# A minibinder for cytochrome c from Myxococcia

The target is cytochrome c from Myxococcia, or possibly one domain of it: MSLGLWLFTIGYSGYYFIFGTTTKNTVDKRVAVVLSSSDREFILDEMRGLLKGLRDIMEGLSKDNMKDISKALSNMGMKAAAHESHTLHRRLPIGFKMMGMGLRKKMDKLSTQLSQKKINRKQLLTELTTSMNTCVSCHSTYKIVTTYNSDKNPQRTKK

The starting binder is a helical protein of 63 residues: SREEMQKEFLDFADAVINGDEEAIEKFLKKNDVYIEQAEKTMDMIIDAMQAFLKKLLDYENKN

This is the structural model for those sequences.
Amino acid sequence: MSLGLWLFTIGYSGYYFIFGTTTKNTVDKRVAVVLSSSDREFILDEMRGLLKGLRDIMEGLSKDNMKDISKALSNMGMKAAAHESHTLHRRLPIGFKMMGMGLRKKMDKLSTQLSQKKINRKQLLTELTTSMNTCVSCHSTYKIVTTYNSDKNPQRTKK
Amino acid sequence: SREEMQKEFLDFADAVINGDEEAIEKFLKKNDVYIEQAEKTMDMIIDAMQAFLKKLLDYENKN
């Protein structure tokens, strides 16, 4: 009796382990970041704020207004992220945090360099274009969800 | 669509290069709407903004 239960348990565990370790690389490579609904909304608002900063930079470029560009860069810097909760900060993967902080520190650096006239329009465009790779990289690496495994443990939904 | 948005941002780069102030203001208002509604379209907007910056950089490289 108990031997049969042990063999079934071992077979079930082995089956799961084997298939979990031998699946093809068709699995979504993005890392799921599980957040509460309020923390997810906060992250989306921060991303929207970064887009508005880029929009203001684009307006400044269209008007050749380096003062406005410097201000837009500063508004995208580390000060804009100062209000993140400690709980949210702990839930974010280190790679996600490093990309976000790296981008914001770069924006602060560019703002200072531009206000000090240490870089010109061409150098600014070069640095901005390179910085966009960070935006693309983060969006290709991570996804934000409100459940750990939305396919297996979906939040309660009426749709 | 992604292609239409990218074209709009590339057209905006041309407006900046040519100094077409009317086209610039029209686009900036439309872009504000895109950003306000950016949840599902954020990847499209980011790609389009990158294309804009690359086009301006290419222009600056050619003088």
């Amino acid at each position: 009796m108990s031997l049969g239960l042990w063999l079934f348990t071992i077979g079930y565990s082995g089956y799961y382990f084997i298939f979990g370790t031998t699946t093809k690389n068709t699995v979504d490579k993005r890392v799921a970041v599980v957040l509460s609904s309020s923390d997810r909304e906060f992250i989306l608002d921060e991303m929207r704020g970064l887009l508005k900063g880029l929009r203001d930079i684009m307006e400044g470029l269209s008007k050749d207004n380096m003062k406005d560009i410097s201000k837009a860069l500063s508004n995208m810097g580390m000060k804009a992220a100062a209000h993140e909760s400690h709980t949210l900060h702990r839930r974010l993967p280190i790679g996600f945090k490093m990309m976000g902080m790296g981008l914001r520190k770069k924006m602060d650096k560019l703002s200072t360099q531009l206000s000090q006239k240490k870089i010109n329009r061409k150098q600014l465009l070069t640095e901005l274009t390179t910085s966009m790779n960070t935006c693309v990289s983060c969006h290709s690496t991570y996804k934000i969800v409100t459940t750990y495994n939305s396919d297996k443990n979906p939040q309660r939904t009426k749709k | 669509s992604r292609e239409e948005m990218q074209k709009e941002f590339l057209d905006f780069a041309d407006a900046v290069i040519n100094g077409d102030e009317e086209a610039i203001e029209k686009f900036l208002k439309k872009n504000d709407v895109y950003i306000e509604q950016a949840e599902k379209t954020m990847d499209m907007i980011i790609d389009a903004m990158q294309a804009f910056l690359k086009k301006l950089l290419d222009y600056e490289n050619k003088n």

The site lies mainly on two helical stretches of the target, Leu44 to Ser62 and Arg121 to His139. Leu51, Leu54, Met58, Leu61, Leu128 and Met132 form a nonpolar surface, bordered by charged residues such as Arg48, Arg55, Glu59, Arg121 and Lys122. The binder lays its third helix along this surface, with its first two helices making further contacts.

All structures and outcomes here are computed rather than measured, and real binding may differ. Each variant is made from the running best, initially the starting binder. Changed residues always belong to the binder, and the partners they touch belong to the target.

1. Leu28 to Tyr is combined with Ile46 to Val. Leu28, in the second helix, rests on the target's Arg55 and Glu59, while Ile46, in the third, rests on Cys135 and His139. The predicted interaction loses a great deal of strength against the running best. No reliable bound arrangement emerges, so new contacts cannot be read. Tyrosine adds bulk and valine removes a carbon, but this variant cannot separate their effects.

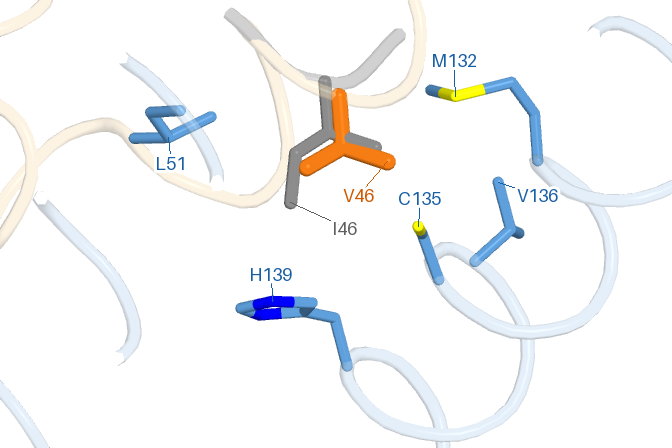
Ile46 to Val beside the target's Cys135, Val136 and His139, with the old side chain gray, the new one orange and target residues blue. In every panel, a dashed line is a polar contact in that particular model; some don't hold up in repeat predictions, and the text doesn't count them.

2. Phe52, in the third helix, lies against the target's Met58. If Phe52 to Tyr is made, the binder is expected to bind worse. The ring still meets Met58, but the binder's Phe12 loses touch with Ser62. The added hydroxyl gains no hydrogen bond to the target and is probably unwelcome in these nonpolar surroundings.

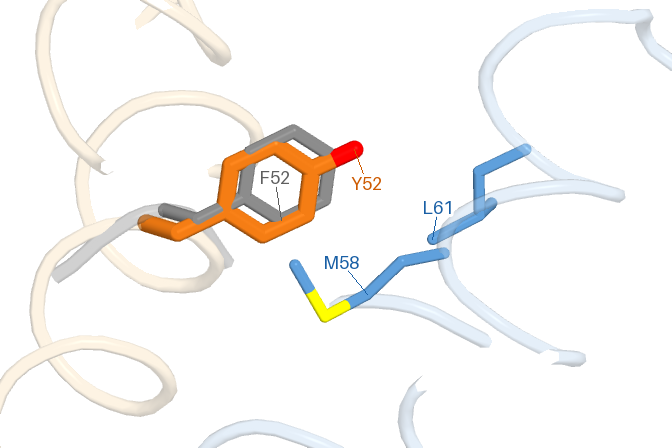
Phe52 to Tyr, with the target's Met58 and Leu61.

3. Leu57 to Asn replaces a third-helix side chain that touches the target's Leu125 and Thr126. Set against the running best, the variant is about equal in predicted binding. Asn57 touches Leu125 and Thr129 and hydrogen-bonds to both the side chain and backbone of Thr126. The binder's Ile46 gains Val136, while its Lys54 leaves Thr129 and its Asn61 loses a hydrogen bond to Lys122. Gains and losses appear to cancel, and Leu57 stays.

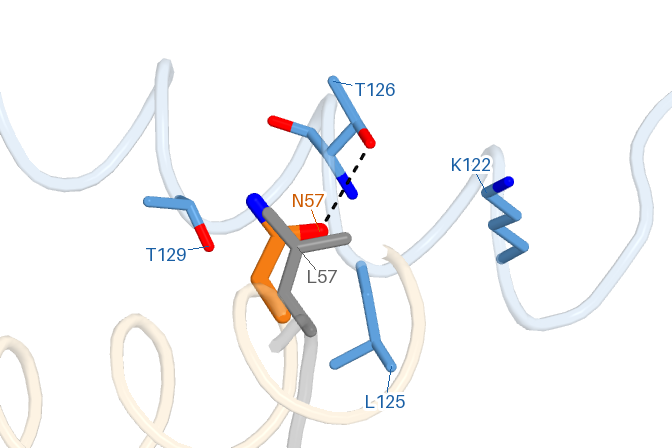
Leu57 to Asn, with the target's Leu125, Thr126 and Thr129.

4. Leu28 to Tyr is now made alone, at the position facing the target's Arg55 and Glu59. In the model, it strongly disfavors complex formation. Tyr28 gives up Arg55, stays against Glu59, and hydrogen-bonds to the Glu59 backbone and to Ser62; the binder's Phe27 also reaches Met58. These contacts do not explain the loss, though the ring may be too bulky for the space. This change alone could account for the first variant's result.

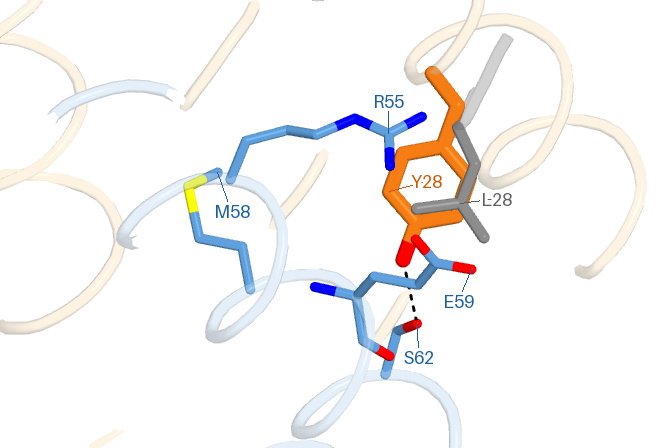
Leu28 to Tyr, with the target's Arg55, Glu59 and Ser62.

5. Phe52 to Arg accompanies Leu57 to Val. The original residues cover the target's Met58 and its Leu125 and Thr126, respectively. The prediction is a large regression from the running best, and the binder finds no dependable placement. A charge beside Met58 is the likelier cause, since even a hydroxyl at position 52 is unfavorable. Valine, a poorer helix former than leucine, may contribute.

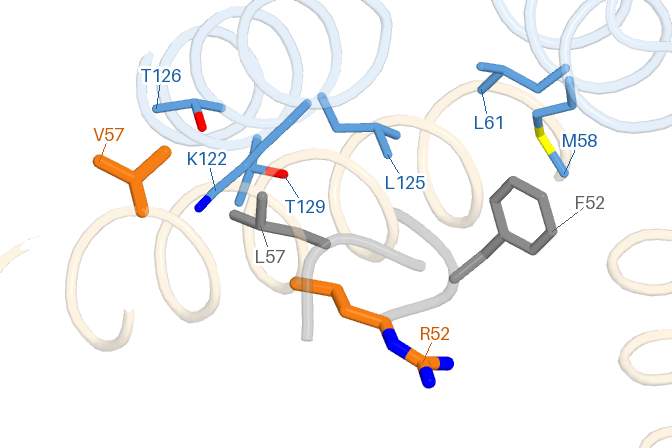
Phe52 to Arg and Leu57 to Val, laid onto the earlier design's pose, with the target's Met58, Leu125 and Thr126.

6. Ile45 to Leu is paired with Ile46 to Val in the third helix. Ile45 only grazes the target's Leu51, whereas Ile46 sits against Cys135 and His139. So changed, the binder is predicted to bind much less strongly, and its position on the target is uncertain. Valine may be too short to fill the space at position 46, although it is never tested alone.

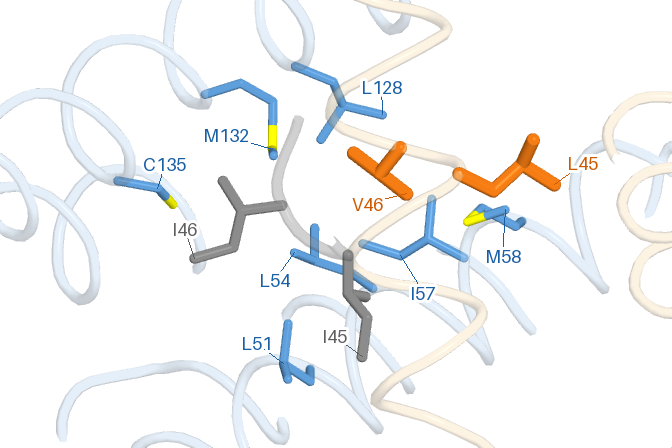
Ile45 to Leu and Ile46 to Val, laid onto the earlier design's pose, with the target's Leu51, Met132 and Cys135.

7. Ile45 to Leu is joined this time by Leu53 to Phe. Ile45 is at the limit of its reach to the target's Leu51, and Leu53, midway along the third helix, touches Leu128 and Met132. The modelled interaction gains strength over the running best. Leu45 settles against Leu51, and Phe53 adds Leu54, Ile57, Met58 and Leu61 to the old partners, although the binder's Phe12 and Lys54 lose Ser62 and Thr129, respectively. The ring seems to fill a hollow between the target's helices, but the credit cannot be divided. Both changes are carried forward.

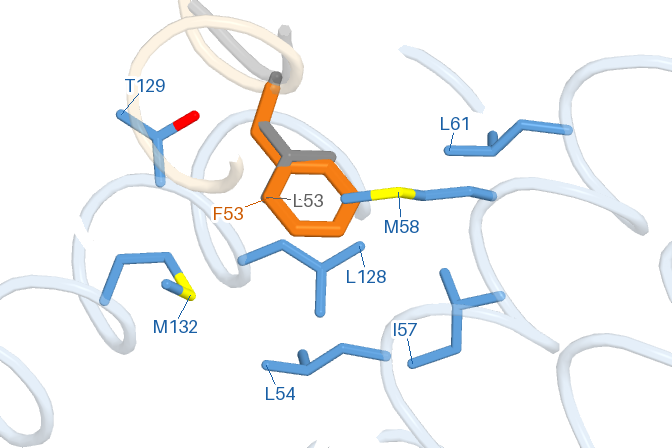
Leu53 to Phe, with the target's Leu54, Ile57, Met58, Leu61, Leu128 and Met132.

8. Phe53 to Leu is made with Asn61 to Asp. Phe53 spans the target's nonpolar hollow, and Asn61, near the binder's end, hydrogen-bonds to Lys122. With these changes, the binder is expected to bind far worse. Leu53 retreats to Leu128 and Met132, while Asp61 forms a salt bridge with Lys122 and the binder's Lys54 regains Thr129. An exposed ion pair probably cannot repay the loss of buried nonpolar contact.

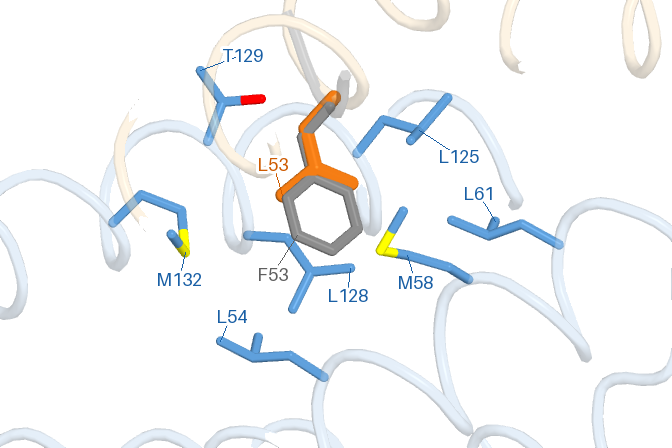
Phe53 to Leu, with the target's Leu54, Met58, Leu61, Leu128 and Met132.

9. Asp43 to Glu and Met49 to Leu both lie in the third helix. Asp43 pairs with the target's Arg30 and hydrogen-bonds to His139; Met49 lies across Leu51, Leu54 and Met58. The variant's computed binding is inferior to that of the running best. Glu43 keeps Arg30 but loses His139, Leu49 loses Leu51, and the binder's Leu56 parts from Leu61. Each change preserves chemical character but alters reach, and either could be responsible.

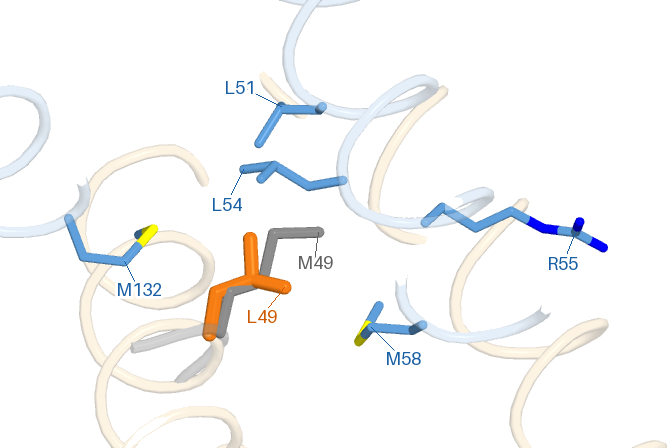
Met49 to Leu, with the target's Leu51, Leu54 and Met58.

10. Glu39 to Asp is combined with Met42 to Phe. Glu39, in the loop before the third helix, pairs with the target's Arg40 and touches Leu44, but lies near the like-charged Glu41. Met42, in that helix, contacts Met47, Leu51 and His139. The changes are predicted to favor complex formation. Asp39 pairs with Arg48 instead and is clear of Glu41, while Phe42 keeps the methionine's partners. Less repulsion, a broader and more rigid side chain, or both may explain the gain. Both changes enter the running best.

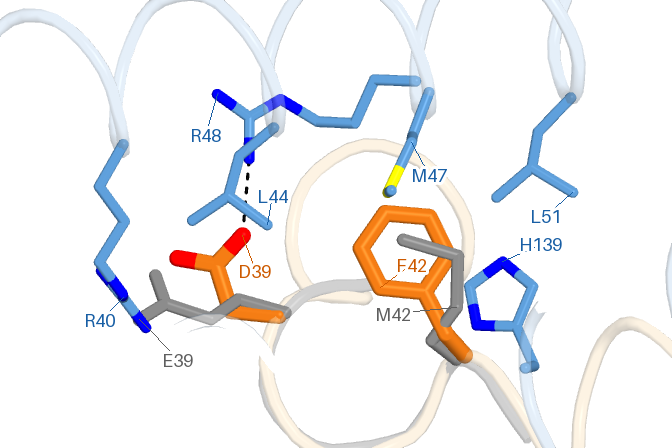
Glu39 to Asp and Met42 to Phe, with the target's Arg40, Met47, Arg48, Leu51 and His139.

11. Asp39 to Tyr comes with Gln50 to Lys. Asp39 forms the salt bridge to the target's Arg48, and Gln50, in the third helix, rests on Met132 and hydrogen-bonds to Asn133. The computed result is a regression from the running best. Lys50 preserves the glutamine's contacts, whereas Tyr39 trades Arg48 for packing on Arg40 and Leu44 and a hydrogen bond to Arg40. The lost ion pair is a plausible cause, though a cost from the lysine cannot be excluded.

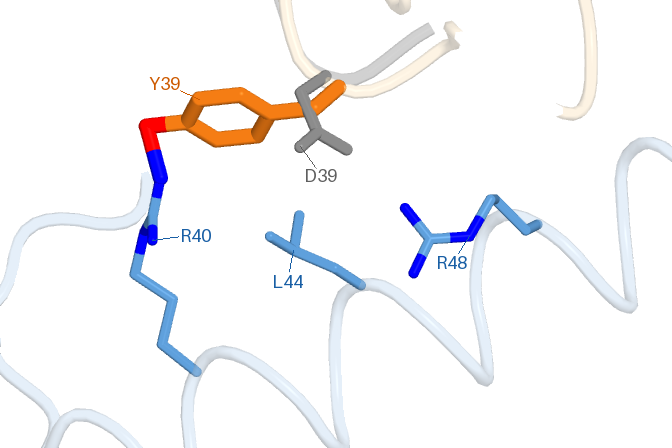
Asp39 to Tyr, with the target's Arg40, Leu44 and Arg48.

12. Val33 to Glu is made with Asp39 to Lys. Val33, in the second helix, has no lasting contact with the target, while Asp39 pairs with Arg48. This binder is expected to bind much less strongly. Glu33 also stays out of contact. Lys39 finds a salt bridge with Glu41 but brings positive charge close to Arg48. Turning that attraction into repulsion probably outweighs the new pair, although Glu33 could act indirectly.

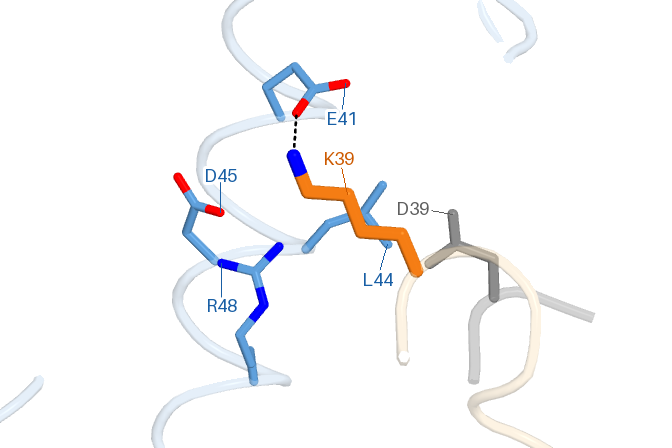
Asp39 to Lys, with the target's Glu41 and Arg48.

13. Phe9 to Thr and Glu60 to Ile lie at opposite ends of the binder. Phe9, in the first helix, touches the target's Met58; Glu60, in the third, lies against Arg121 and Lys122 and forms a salt bridge with Arg121. The predicted interaction loses much of its strength. Thr9 scarcely reaches Met58, and Ile60 keeps the packing without the ion pair. Both losses may matter, and new contacts from the binder's Phe27 to Met58 and Met49 to Arg55 apparently do not compensate.

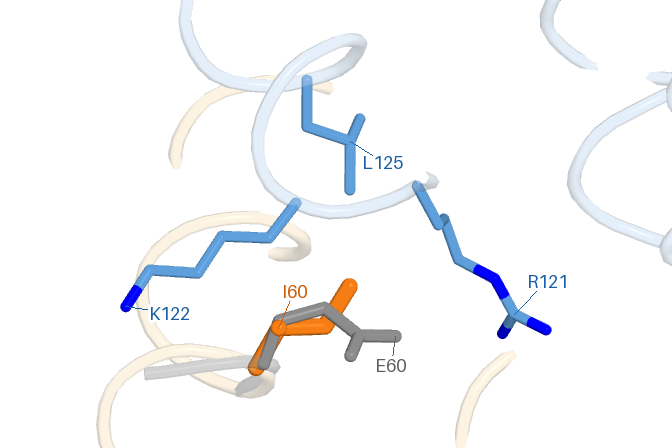
Glu60 to Ile, with the target's Arg121 and Lys122.

14. Leu28 to Trp is paired with Phe53 to Val. Leu28 faces the target's Arg55 and Glu59, and Phe53 fills the hollow. If both changes are made, the model expects far worse binding. Trp28 adds Met58, as does the binder's Phe27, and its Met49 gains Arg55. However, Val53 touches only Leu125, and the binder's Ile46 lifts away from Cys135, Val136 and His139. Extra bulk at one position and too little at the other may together unseat the third helix.

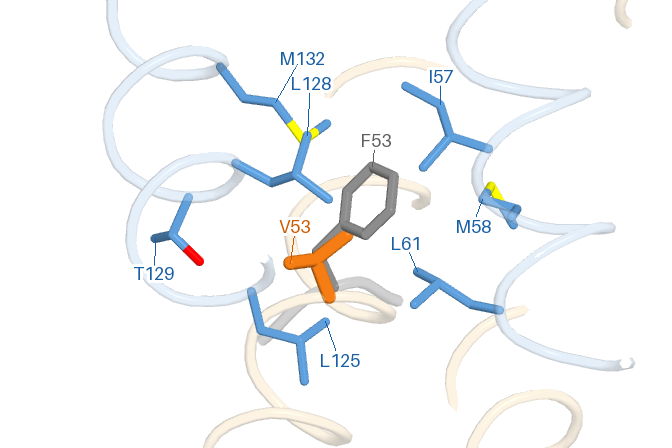
Phe53 to Val, with the target's Met58, Leu61, Leu125, Leu128 and Met132.

15. Asn31 to Leu alters a second-helix residue that rests on the target's Arg55. Set against the running best, the variant is superior in predicted binding. Leu31 has the same partner, so no new contact explains the gain. Leucine may suit the hydrocarbon stem of the arginine better, and it favors a helix more than asparagine does. The change is kept.

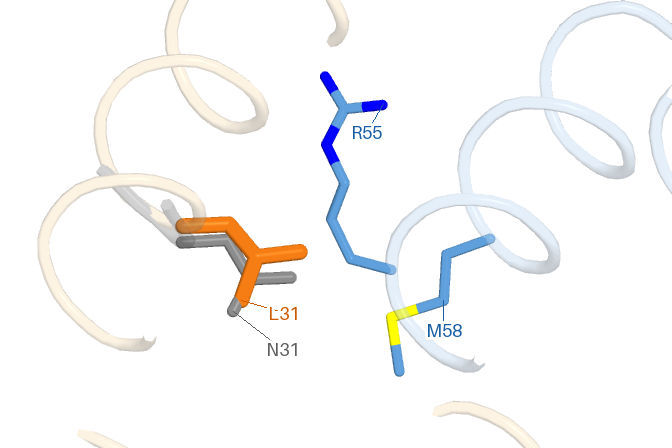
Asn31 to Leu, with the target's Arg55 and Met58.

16. Leu57 to Ile accompanies Glu60 to Gln. Leu57 now touches the target's Leu125, Thr126 and Thr129, and Glu60 lies against Arg121 and Lys122, pairing with the former. In the prediction, the changes disfavor complex formation. Ile57 loses Thr129, Gln60 merely brushes its neighbors, and the binder's Leu56 leaves Leu61. Since position 57 earlier tolerated asparagine, the missing charge is the more likely cause, though isoleucine's branched shape may also matter.

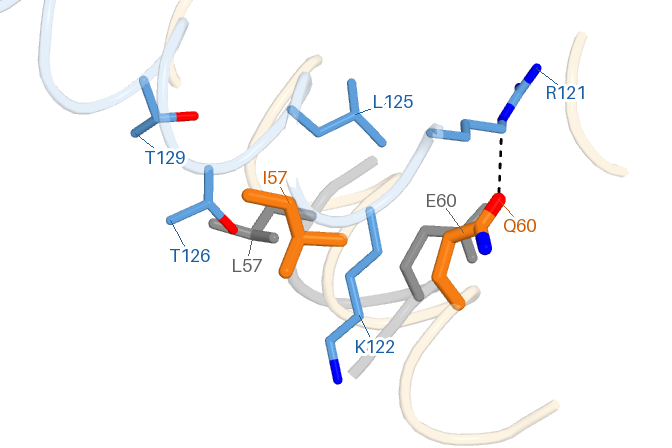
Leu57 to Ile and Glu60 to Gln, with the target's Arg121, Lys122, Leu125, Thr126 and Thr129.

17. Leu28 to Phe and Phe53 to Leu exchange two of the binder's side chains. Leu28 now touches the target's Glu59, while Phe53 bridges the target's helices. The modelled outcome is a large regression from the running best. Phe28 adds Arg55 and Met58, but Leu53 again keeps only Leu128 and Met132. Elsewhere, the binder's Leu31 gains Met58, Ile46 gains Leu51 and Met132, and Phe42 loses Leu44. A ring at position 28 seems no substitute for one in the hollow, and may itself be harmful.

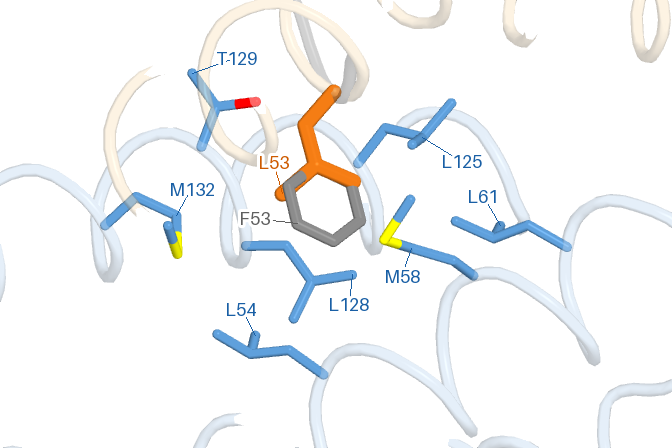
Phe53 to Leu, with the target's Leu54, Met58, Leu61, Leu128 and Met132.

18. Phe12 to Ser is combined with Phe53 to Trp. Phe12, in the first helix, touches the target's Met58, which also lines the hollow around Phe53. The resulting binder is predicted to bind much less strongly. Ser12 has no stable contact, and Trp53 keeps most of the hollow but exchanges Ile57 for Leu125. Other contacts shift: the binder's Asp39 moves from Arg48 to Arg40, its Ile35 and Ala38 engage Arg48, and its Leu56 and Glu60 lose Leu61 and Lys122, respectively. Tryptophan may be oversized, or losing Phe12 may loosen the packing around Met58.

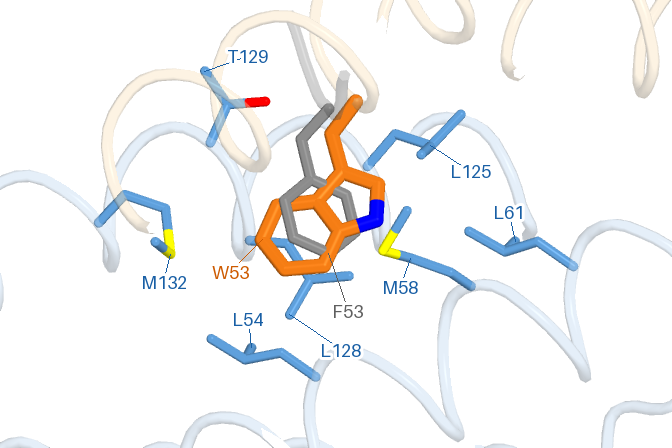
Phe53 to Trp, with the target's Leu54, Met58, Leu61, Leu125, Leu128 and Met132.

The best design overall is variant 15, which carries Asn31 to Leu, Glu39 to Asp, Met42 to Phe, Ile45 to Leu and Leu53 to Phe. Its interface is modelled with confidence, and its predicted binding is far better than that of the starting binder.

Its sequence is: SREEMQKEFLDFADAVINGDEEAIEKFLKKLDVYIEQADKTFDMLIDAMQAFFKKLLDYENKN

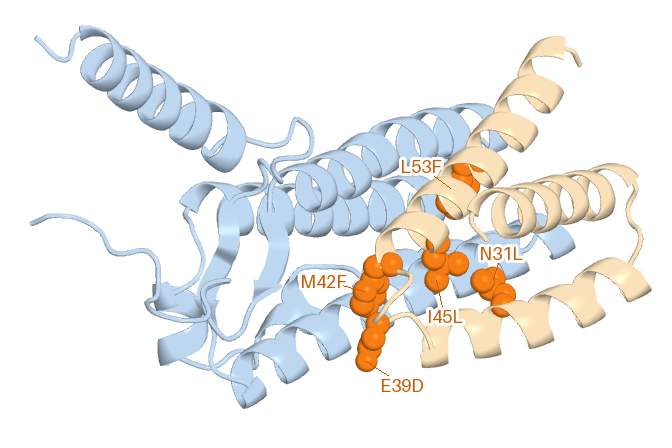
The whole final complex, with the target pale blue, the binder pale orange and the side chains that differ from the start as orange spheres.

The predictions favor a binder whose third helix covers the target's nonpolar surface with closely fitting side chains. Phenylalanine at binder position 53 reaches both sides of the hollow, and every variant that replaces it fares much worse, though always with a second change. The binder's Phe42, Leu45, Ile46 and Met49 extend the cover over the target's Leu51 and toward His139, while its Phe9, Phe12 and Phe52 gather around Met58.

Around this core, the predictions favor leucine at binder position 31 against the target's Arg55, and acidic residues at binder positions 39 and 60, facing Arg48 and Arg121. The evidence for the acids comes from paired changes. Binder position 57 accepts either leucine or a hydrogen-bonding asparagine.

The features to avoid, by the same predictions, are aromatic bulk at binder position 28, polar or charged groups at 52, positive charge at 39, and probably smaller side chains at 9, 12, 46 and 53. Added hydrogen bonds and salt bridges do not by themselves improve predicted binding, which appears to depend first on the fit of the nonpolar core.